Substitutions in a nanobody against a suppressor of kinetochore protein mutant

The target is a suppressor of kinetochore protein mutant from Alveolata: MSDDAAAVKVRTSDGVVVSIPLKAACFSILVKNMVDDASGSINDEEIPLPNVSSKILNKVVQWCEYHVNNPVSVINKPLKMGGRLRDNGVSEWDDKFLELPEKELFDVMLAANFMDIKPLLELCCASLFI

The starting nanobody, numbered sequentially rather than by an antibody scheme, is: DVQLVESGGGLVQPGGSLRLSCAASGRAFSDLNMGWFRQAPGKEREFVVAISRGGTTYDAVSLEGRFTISRDNAKNTVYLQINSLRPEDTAVYYCASWAGPGGPIGSDEDVYAYWGQGTLVTVSS

Structure prediction before any mutation:
Amino acid sequence: MSDDAAAVKVRTSDGVVVSIPLKAACFSILVKNMVDDASGSINDEEIPLPNVSSKILNKVVQWCEYHVNNPVSVINKPLKMGGRLRDNGVSEWDDKFLELPEKELFDVMLAANFMDIKPLLELCCASLFI
Amino acid sequence: DVQLVESGGGLVQPGGSLRLSCAASGRAFSDLNMGWFRQAPGKEREFVVAISRGGTTYDAVSLEGRFTISRDNAKNTVYLQINSLRPEDTAVYYCASWAGPGGPIGSDEDVYAYWGQGTLVTVSS
């Protein structure tokens, strides 16, 4: 019997509907709160993400999907400025994930902030300020 | 690399349904992000739907949920279910994939590294 995993639908700023498996979607506290508040099925509602494009959401979702089964890095504090993220406790996968053009990384950071994905927000902030 | 073969195209009447298949070989299917594109006569190729290796789906809003993507990792196959077919859905439908770690899934066809030959869907008017 196939597992009919629950999913959450979001609508991006550029008009793409994205159906995200619940385990990945719940990295977002925004999404988790809306799922918890919808006593009943959330499946029929699209959660608007008016300031997140499908391109940027794809990056956010990729991170969330990976970390469903892989522990999130704990960033060493204080940050060693001028070094590499791996010198601050960030995994190789997360380090490679953050190899983005600076403008794109900034947009991912804003999306993580809007969606309240604190561990992703922290990774993006660390990457931008090293 | 990856070889993609579409099947299931054909002639259907308006209001009908059709299920397209795309069989993948040459690489671990569970690592692939998969998408469907279509190209109507005289038009540019356009994005239809995509599914990540983690199961997240992306749907073009203009198609209003009539197109559903799914994947069966055990059979190395992705499916496109097309419902409530209209004459404007007449097109060649292409399966595409991207296997790199990270990387976008979405409407930008330039990010898809592997493409099938396409299967024709004709909706009679």
């Amino acid at each position: 019997m196939s597992d009919d995993a629950a999913a959450v639908k979001v609508r991006t700023s550029d008009g793409v509907v994205v159906s995200i498996p619940l385990k990945a979607a719940c990295f977002s506290i925004l999404v988790k709160n809306m799922v918890d508040d919808a006593s009943g099925s959330i499946n029929d509602e699209e959660i608007p993400l008016p300031n997140v494009s499908s391109k940027i959401l794809n990056k956010v979702v990729q991170w969330c999907e990976y970390h469903v089964n892989n522990p999130v890095s704990v960033i060493n504090k204080p940050l060693k400025m001028g070094g590499r993220l791996r010198d601050n406790g960030v995994s190789e996968w997360d380090d490679k994930f953050l190899e983005l053009p600076e403008k794109e990384l900034f947009d991912v950071m804003l999306a993580a902030n809007f969606m309240d994905i604190k561990p992703l927000l922290e990774l993006c902030c660390a990457s931008l300020f090293i | 690399d990856v070889q993609l073969v579409e099947s299931g195209g054909g002639l259907v009447q308006p209001g009908g349904s059709l299920r397209l298949s795309c069989a993948a070989s040459g690489r671990a299917f569970s690592d692939l992000n998969m998408g469907w594109f279509r190209q109507a006569p005289g038009k540019e190729r356009e994005f239809v739907v995509a599914i990540s290796r983690g199961g997240t789906t992306y749907d073009a809003v203009s198609l209003e949920g009539r197109f559903t993507i799914s994947r069966d990792n055990a059979k190395n196959t992705v499916y496109l279910q097309i419902n409530s077919l209209r004459p404007e859905d007449t097109a060649v439908y292409y399966c595409a994939s991207w296997a790199g770690p990270g990387g976008p899934i979405g409407s930008d066809e330039d990010v898809y590294a592997y493409w099938g030959q396409g299967t024709l869907v004709t909706v009679s008017s």

All structures and outcomes here are computed predictions rather than measurements, and real binding may differ.

1. Thr56Gly/Gly102Leu has far lower predicted affinity than the starting nanobody, which is the initial reference. In CDR2, Thr56 rests against target Ile20 and Val61 and hydrogen-bonds to Glu65, while Gly102 in CDR3 only grazes target Gln62. The mutant cannot be placed reliably on the target. Losing the threonine side chain is a plausible cause, although the leucine may contribute.

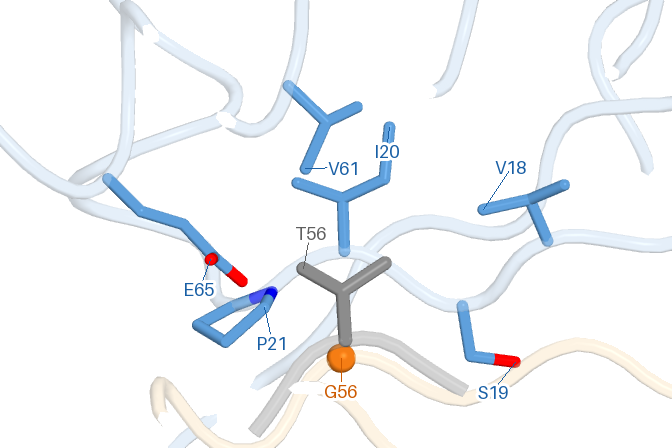
Thr56Gly is overlaid on the reference pose, with the old side chain gray, the new orange, and target residues including Ile20, Val61 and Glu65 blue. These views use one predicted model apiece and draw its polar contacts as dashes; the description keeps to bonds found in a majority of the models.

2. Gly54Asn/Pro104Gln sharply reduces predicted binding. In the reference, Gly54 lightly touches target Pro21 and Glu65, and Pro104 brushes target Asn58. Such slight contacts do not explain why the mutant lacks a dependable binding mode. Glycine permits unusual backbone angles and proline restricts them, so either replacement might reshape its loop.

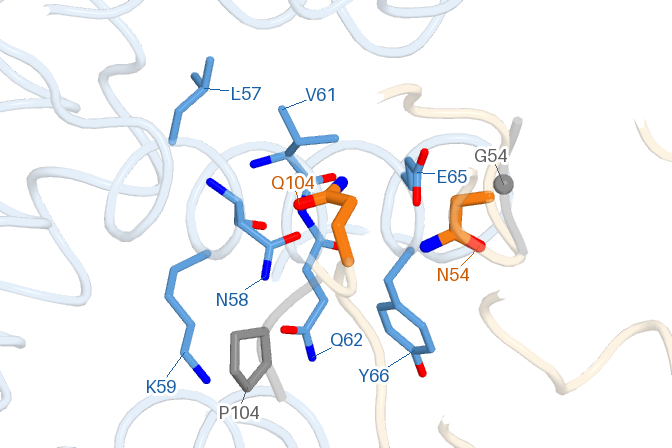
Gly54Asn and Pro104Gln are superimposed on the reference pose near target Asn58, Gln62 and Glu65.

3. With Gly54Gln/Ile105Leu, predicted affinity is much lower. Ile105 of CDR3 lies against target Asn58 and hydrogen-bonds to it through the backbone. Leucine has the same size but branches differently, which could disturb that fit, while glutamine could crowd CDR2. The modelled complex is too uncertain to distinguish these possibilities.

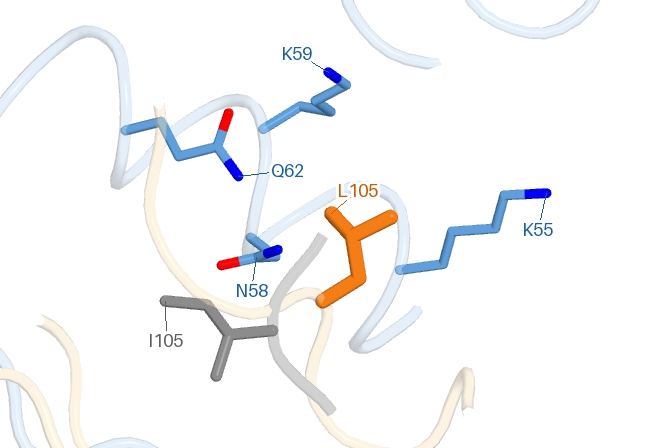
Ile105Leu is shown with target Lys55, Asn58, Lys59 and Gln62.

4. Ser52Lys/Ile105Tyr greatly reduces predicted binding. The short hydroxyl side chain of Ser52 hydrogen-bonds to target Glu65. Lysine complements the glutamate's charge but may be too long for this site, and tyrosine adds bulk beside target Asn58. No convincing arrangement of the two proteins emerges.

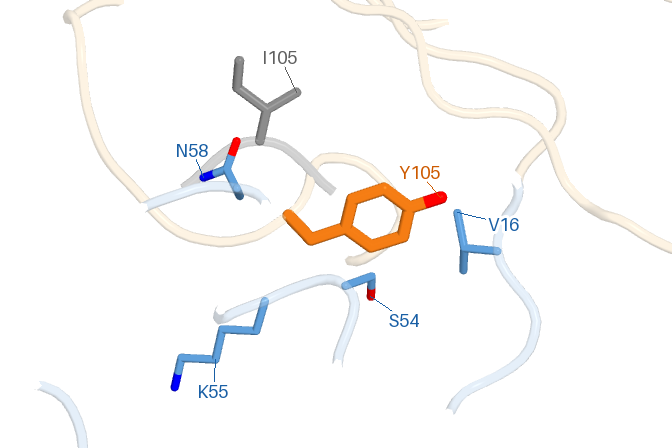
Ile105Tyr appears with target Val16, Ser54, Lys55 and Asn58.

5. For Thr56Val/Ile105Trp, predicted affinity is far lower. Valine preserves threonine's shape but lacks the hydroxyl that bonds to target Glu65, and tryptophan needs more room than isoleucine beside target Asn58. Either substitution could be responsible, and the mutant's position is too uncertain for new contacts to be assigned.

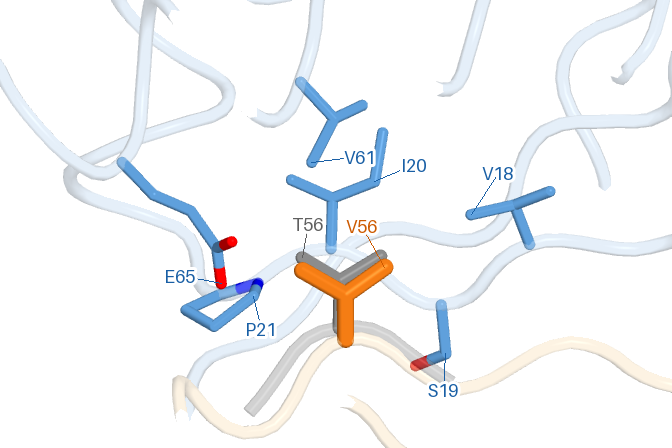
Thr56Val is shown among target Ile20, Val61 and Glu65.

6. Gly54Arg/Pro101Leu reduces predicted binding, so the starting nanobody remains the reference. Pro101 makes only glancing contact with target Gln62, and Gly54 is similarly peripheral. The mutant has no reliable placement, which may reflect altered loop shape more than lost contacts.

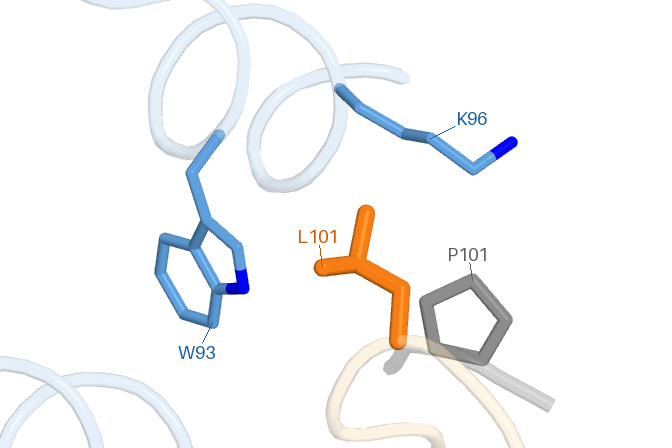
Pro101Leu is drawn with target Trp93 and Lys96.

7. Gly102Thr/Ser107Arg improves predicted binding and becomes the reference. Where glycine scarcely reaches target Gln62, Thr102 sits against target Lys96 and Phe97. Ser107 has no consistent partner, whereas the longer Arg107 hydrogen-bonds to the backbone of target Asp14 and leans on Val16. Both substitutions extend the CDR3 interface, so either or both may account for the gain.

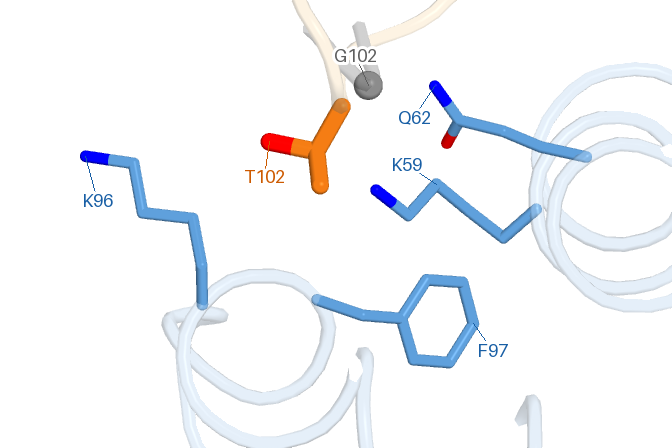
Gly102Thr is shown with target Gln62, Lys96 and Phe97.

8. Ala28Thr/Thr102Gln gives higher predicted affinity, and both substitutions are carried forward. Gln102 keeps the contacts with target Lys96 and Phe97 and also reaches Trp93, lying against it and hydrogen-bonding to its backbone. The glutamine's own backbone bonds to target Gln62. Position 28 in CDR1 has no persistent target contact before or after, so the glutamine's longer reach is the likelier explanation, although it is not tested alone.

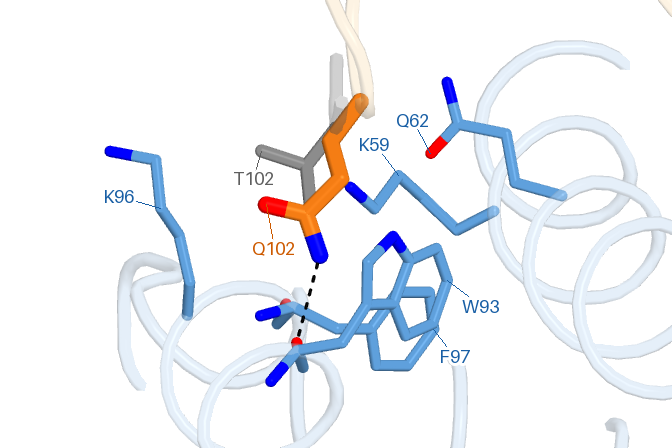
Thr102Gln appears with target Gln62, Trp93, Lys96 and Phe97.

9. Arg53Trp/Gly100Pro leaves predicted binding essentially unchanged, and the reference is kept. Trp53 settles against target Glu65 and Tyr66, where arginine has no lasting contact. Neither glycine nor proline at binder position 100 steadily engages the target. The added packing may be worth little, or the proline may offset it.

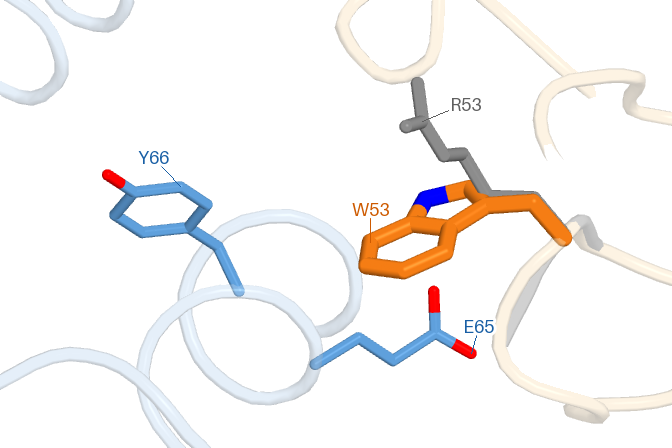
Arg53Trp is shown beside target Glu65 and Tyr66.

10. With Arg53Trp/Gly54Ala, predicted affinity is higher, and this mutant becomes the reference. Unlike arginine, Trp53 both covers target Glu65 and hydrogen-bonds to it. Ala54 turns glycine's light touch into packing against the same glutamate, while binder Thr56 loses its backbone bond there. The indole and methyl groups may together enclose Glu65 more snugly. Alanine cannot take sole credit, since the previous mutant also differs at position 100.

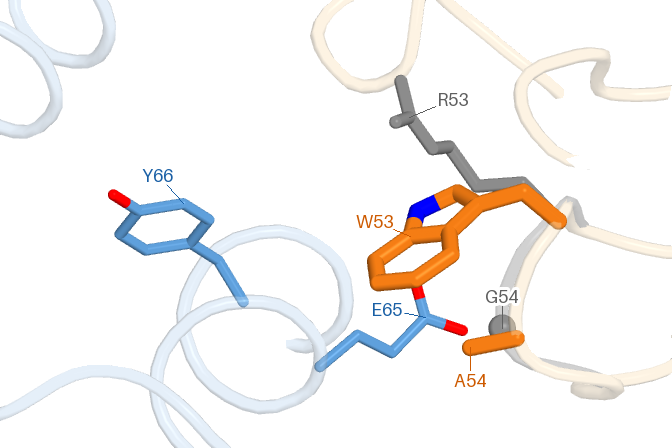
Arg53Trp and Gly54Ala are drawn with target Glu65 and Tyr66.

11. Asp59Asn/Gly103Ala leaves predicted affinity about the same and is not adopted. Binder residue 59 still pairs with the backbone of target Val17, and residue 103 still bonds to target Gln62. Both use their main chains, which probably explains the tolerance. The hydrogen bond from Trp53 to target Glu65 disappears without evident net cost.

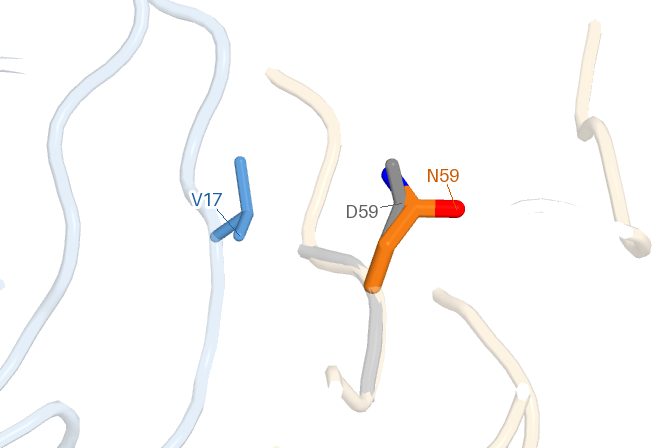
Asp59Asn is shown next to target Val17.

12. Ser52Asn/Gln102Leu strongly reduces predicted binding. Asn52 retains a hydrogen bond to target Glu65, but neighbouring Trp53 loses its own. Leu102 lies against target Trp93, Lys96 and Phe97 yet lacks glutamine's bonds to Gln62 and the Trp93 backbone. Since mutant 11 tolerates losing the Trp53 bond, the missing polar contacts at 102 or crowding at 52 seem likelier causes.

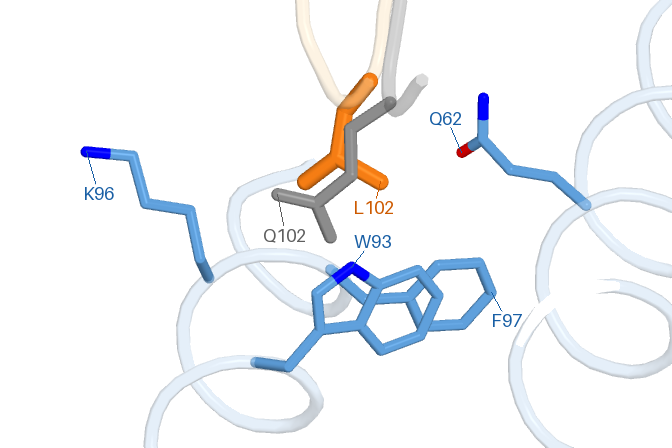
Gln102Leu appears with target Gln62, Trp93, Lys96 and Phe97.

13. For Ser52Gly/Thr56Asn, predicted affinity is far lower. Both original hydroxyls bond to target Glu65, and both are removed, together with the threonine shape that fits against target Ile20 and Val61. The mutant yields no trustworthy complex, consistent with this pair helping to anchor CDR2.

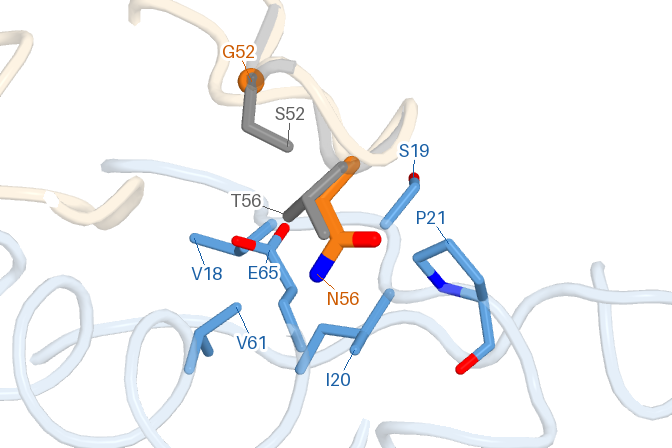
Ser52Gly and Thr56Asn are overlaid on the reference pose near target Ile20, Val61 and Glu65.

14. Gly55Gln/Pro104Tyr lowers predicted affinity. Gln55, like glycine, only skims target Ser19 and Pro21. Tyr104 engages much more than proline, contacting target Lys55, Asn58 and Lys59 and hydrogen-bonding to target Glu104. However, binder Gln102 loses its bond to target Gln62 and its packing against Trp93, which binder Pro101 now contacts. Trp53 also loses its bond to target Glu65. The apparent rearrangement of CDR3 may cost more than the tyrosine gains.

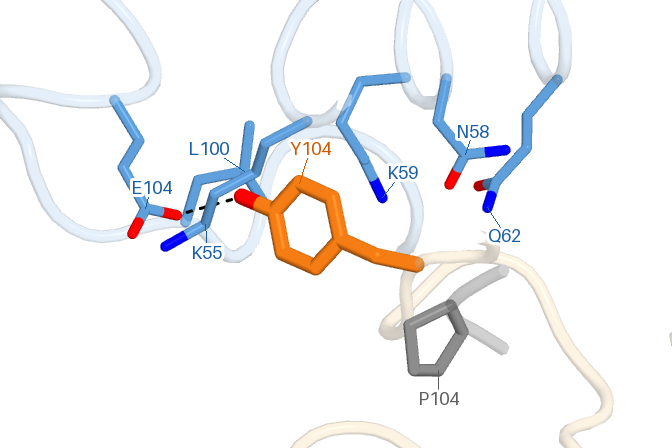
Pro104Tyr is shown with target Lys55, Asn58, Lys59 and Glu104.

15. Trp53Lys/Thr57Ser greatly reduces predicted binding. Lys53 gives up tryptophan's packing and hydrogen bond at target Glu65 and, like the original arginine, finds no stable partner. Ser57 preserves the backbone pairing with target Ser19. Losing tryptophan is the visible change, though serine may also support the strand less well than the β-branched threonine.

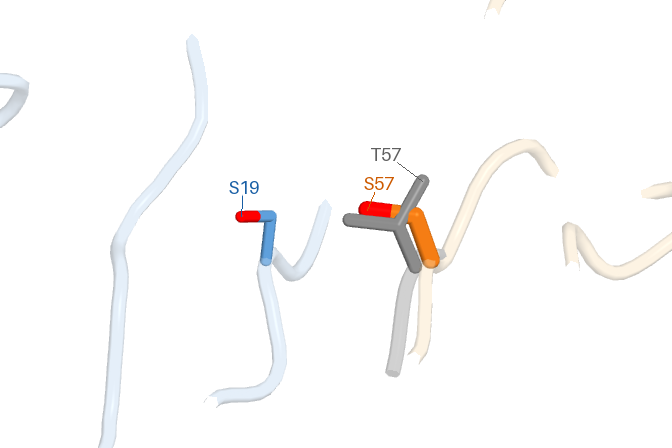
Thr57Ser is drawn beside target Ser19.

The best design overall is mutant 10, which carries Ala28Thr/Arg53Trp/Gly54Ala/Gly102Gln/Ser107Arg and has far higher predicted affinity than the starting nanobody. Its sequence is: DVQLVESGGGLVQPGGSLRLSCAASGRTFSDLNMGWFRQAPGKEREFVVAISWAGTTYDAVSLEGRFTISRDNAKNTVYLQINSLRPEDTAVYYCASWAGPQGPIGRDEDVYAYWGQGTLVTVSS

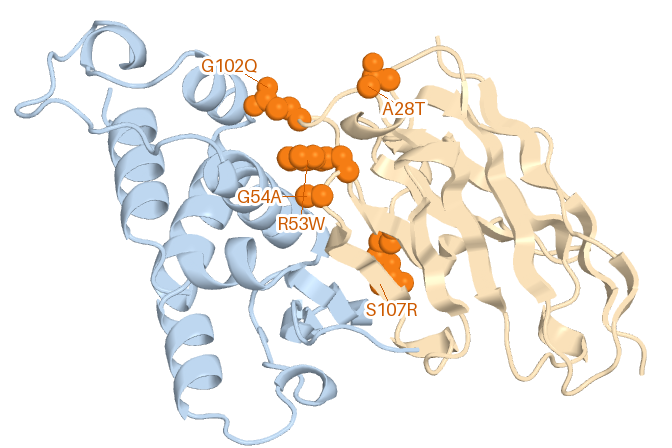
The final complex shows the target in pale blue and the nanobody in pale orange, with side chains that differ from the start as orange spheres.

The predictions favor a binder that pairs with the target's strand and surrounds Glu65 on its helix. Binder Thr57, Asp59 and framework Val61 make backbone bonds to target Ser19, Val17 and Gly15, while binder Tyr58 spans target Val16, Val18 and Asn58. Around Glu65, the favored binder combination is short hydroxyl side chains at 52 and 56, tryptophan at 53 and a small alanine at 54.

In CDR3, the predictions favor glutamine at 102, which combines packing with hydrogen bonding at target Trp93, and a loop whose backbone at 101 to 103 bonds to target Gln62. Ile105 supplies aliphatic packing against target Asn58. Arg107 supplies length and positive charge, forming a salt bridge with target Asp14 in the final model.

The predictions disfavor lysine at binder position 52 or 53 despite the nearby glutamate, loss of the hydroxyls at 52 and 56, residues larger than alanine at 54, leucine at 102, and the tested replacements of Pro101, Pro104 and Ile105. Each of these cautions comes from paired substitutions, so the contribution of any single position remains an inference.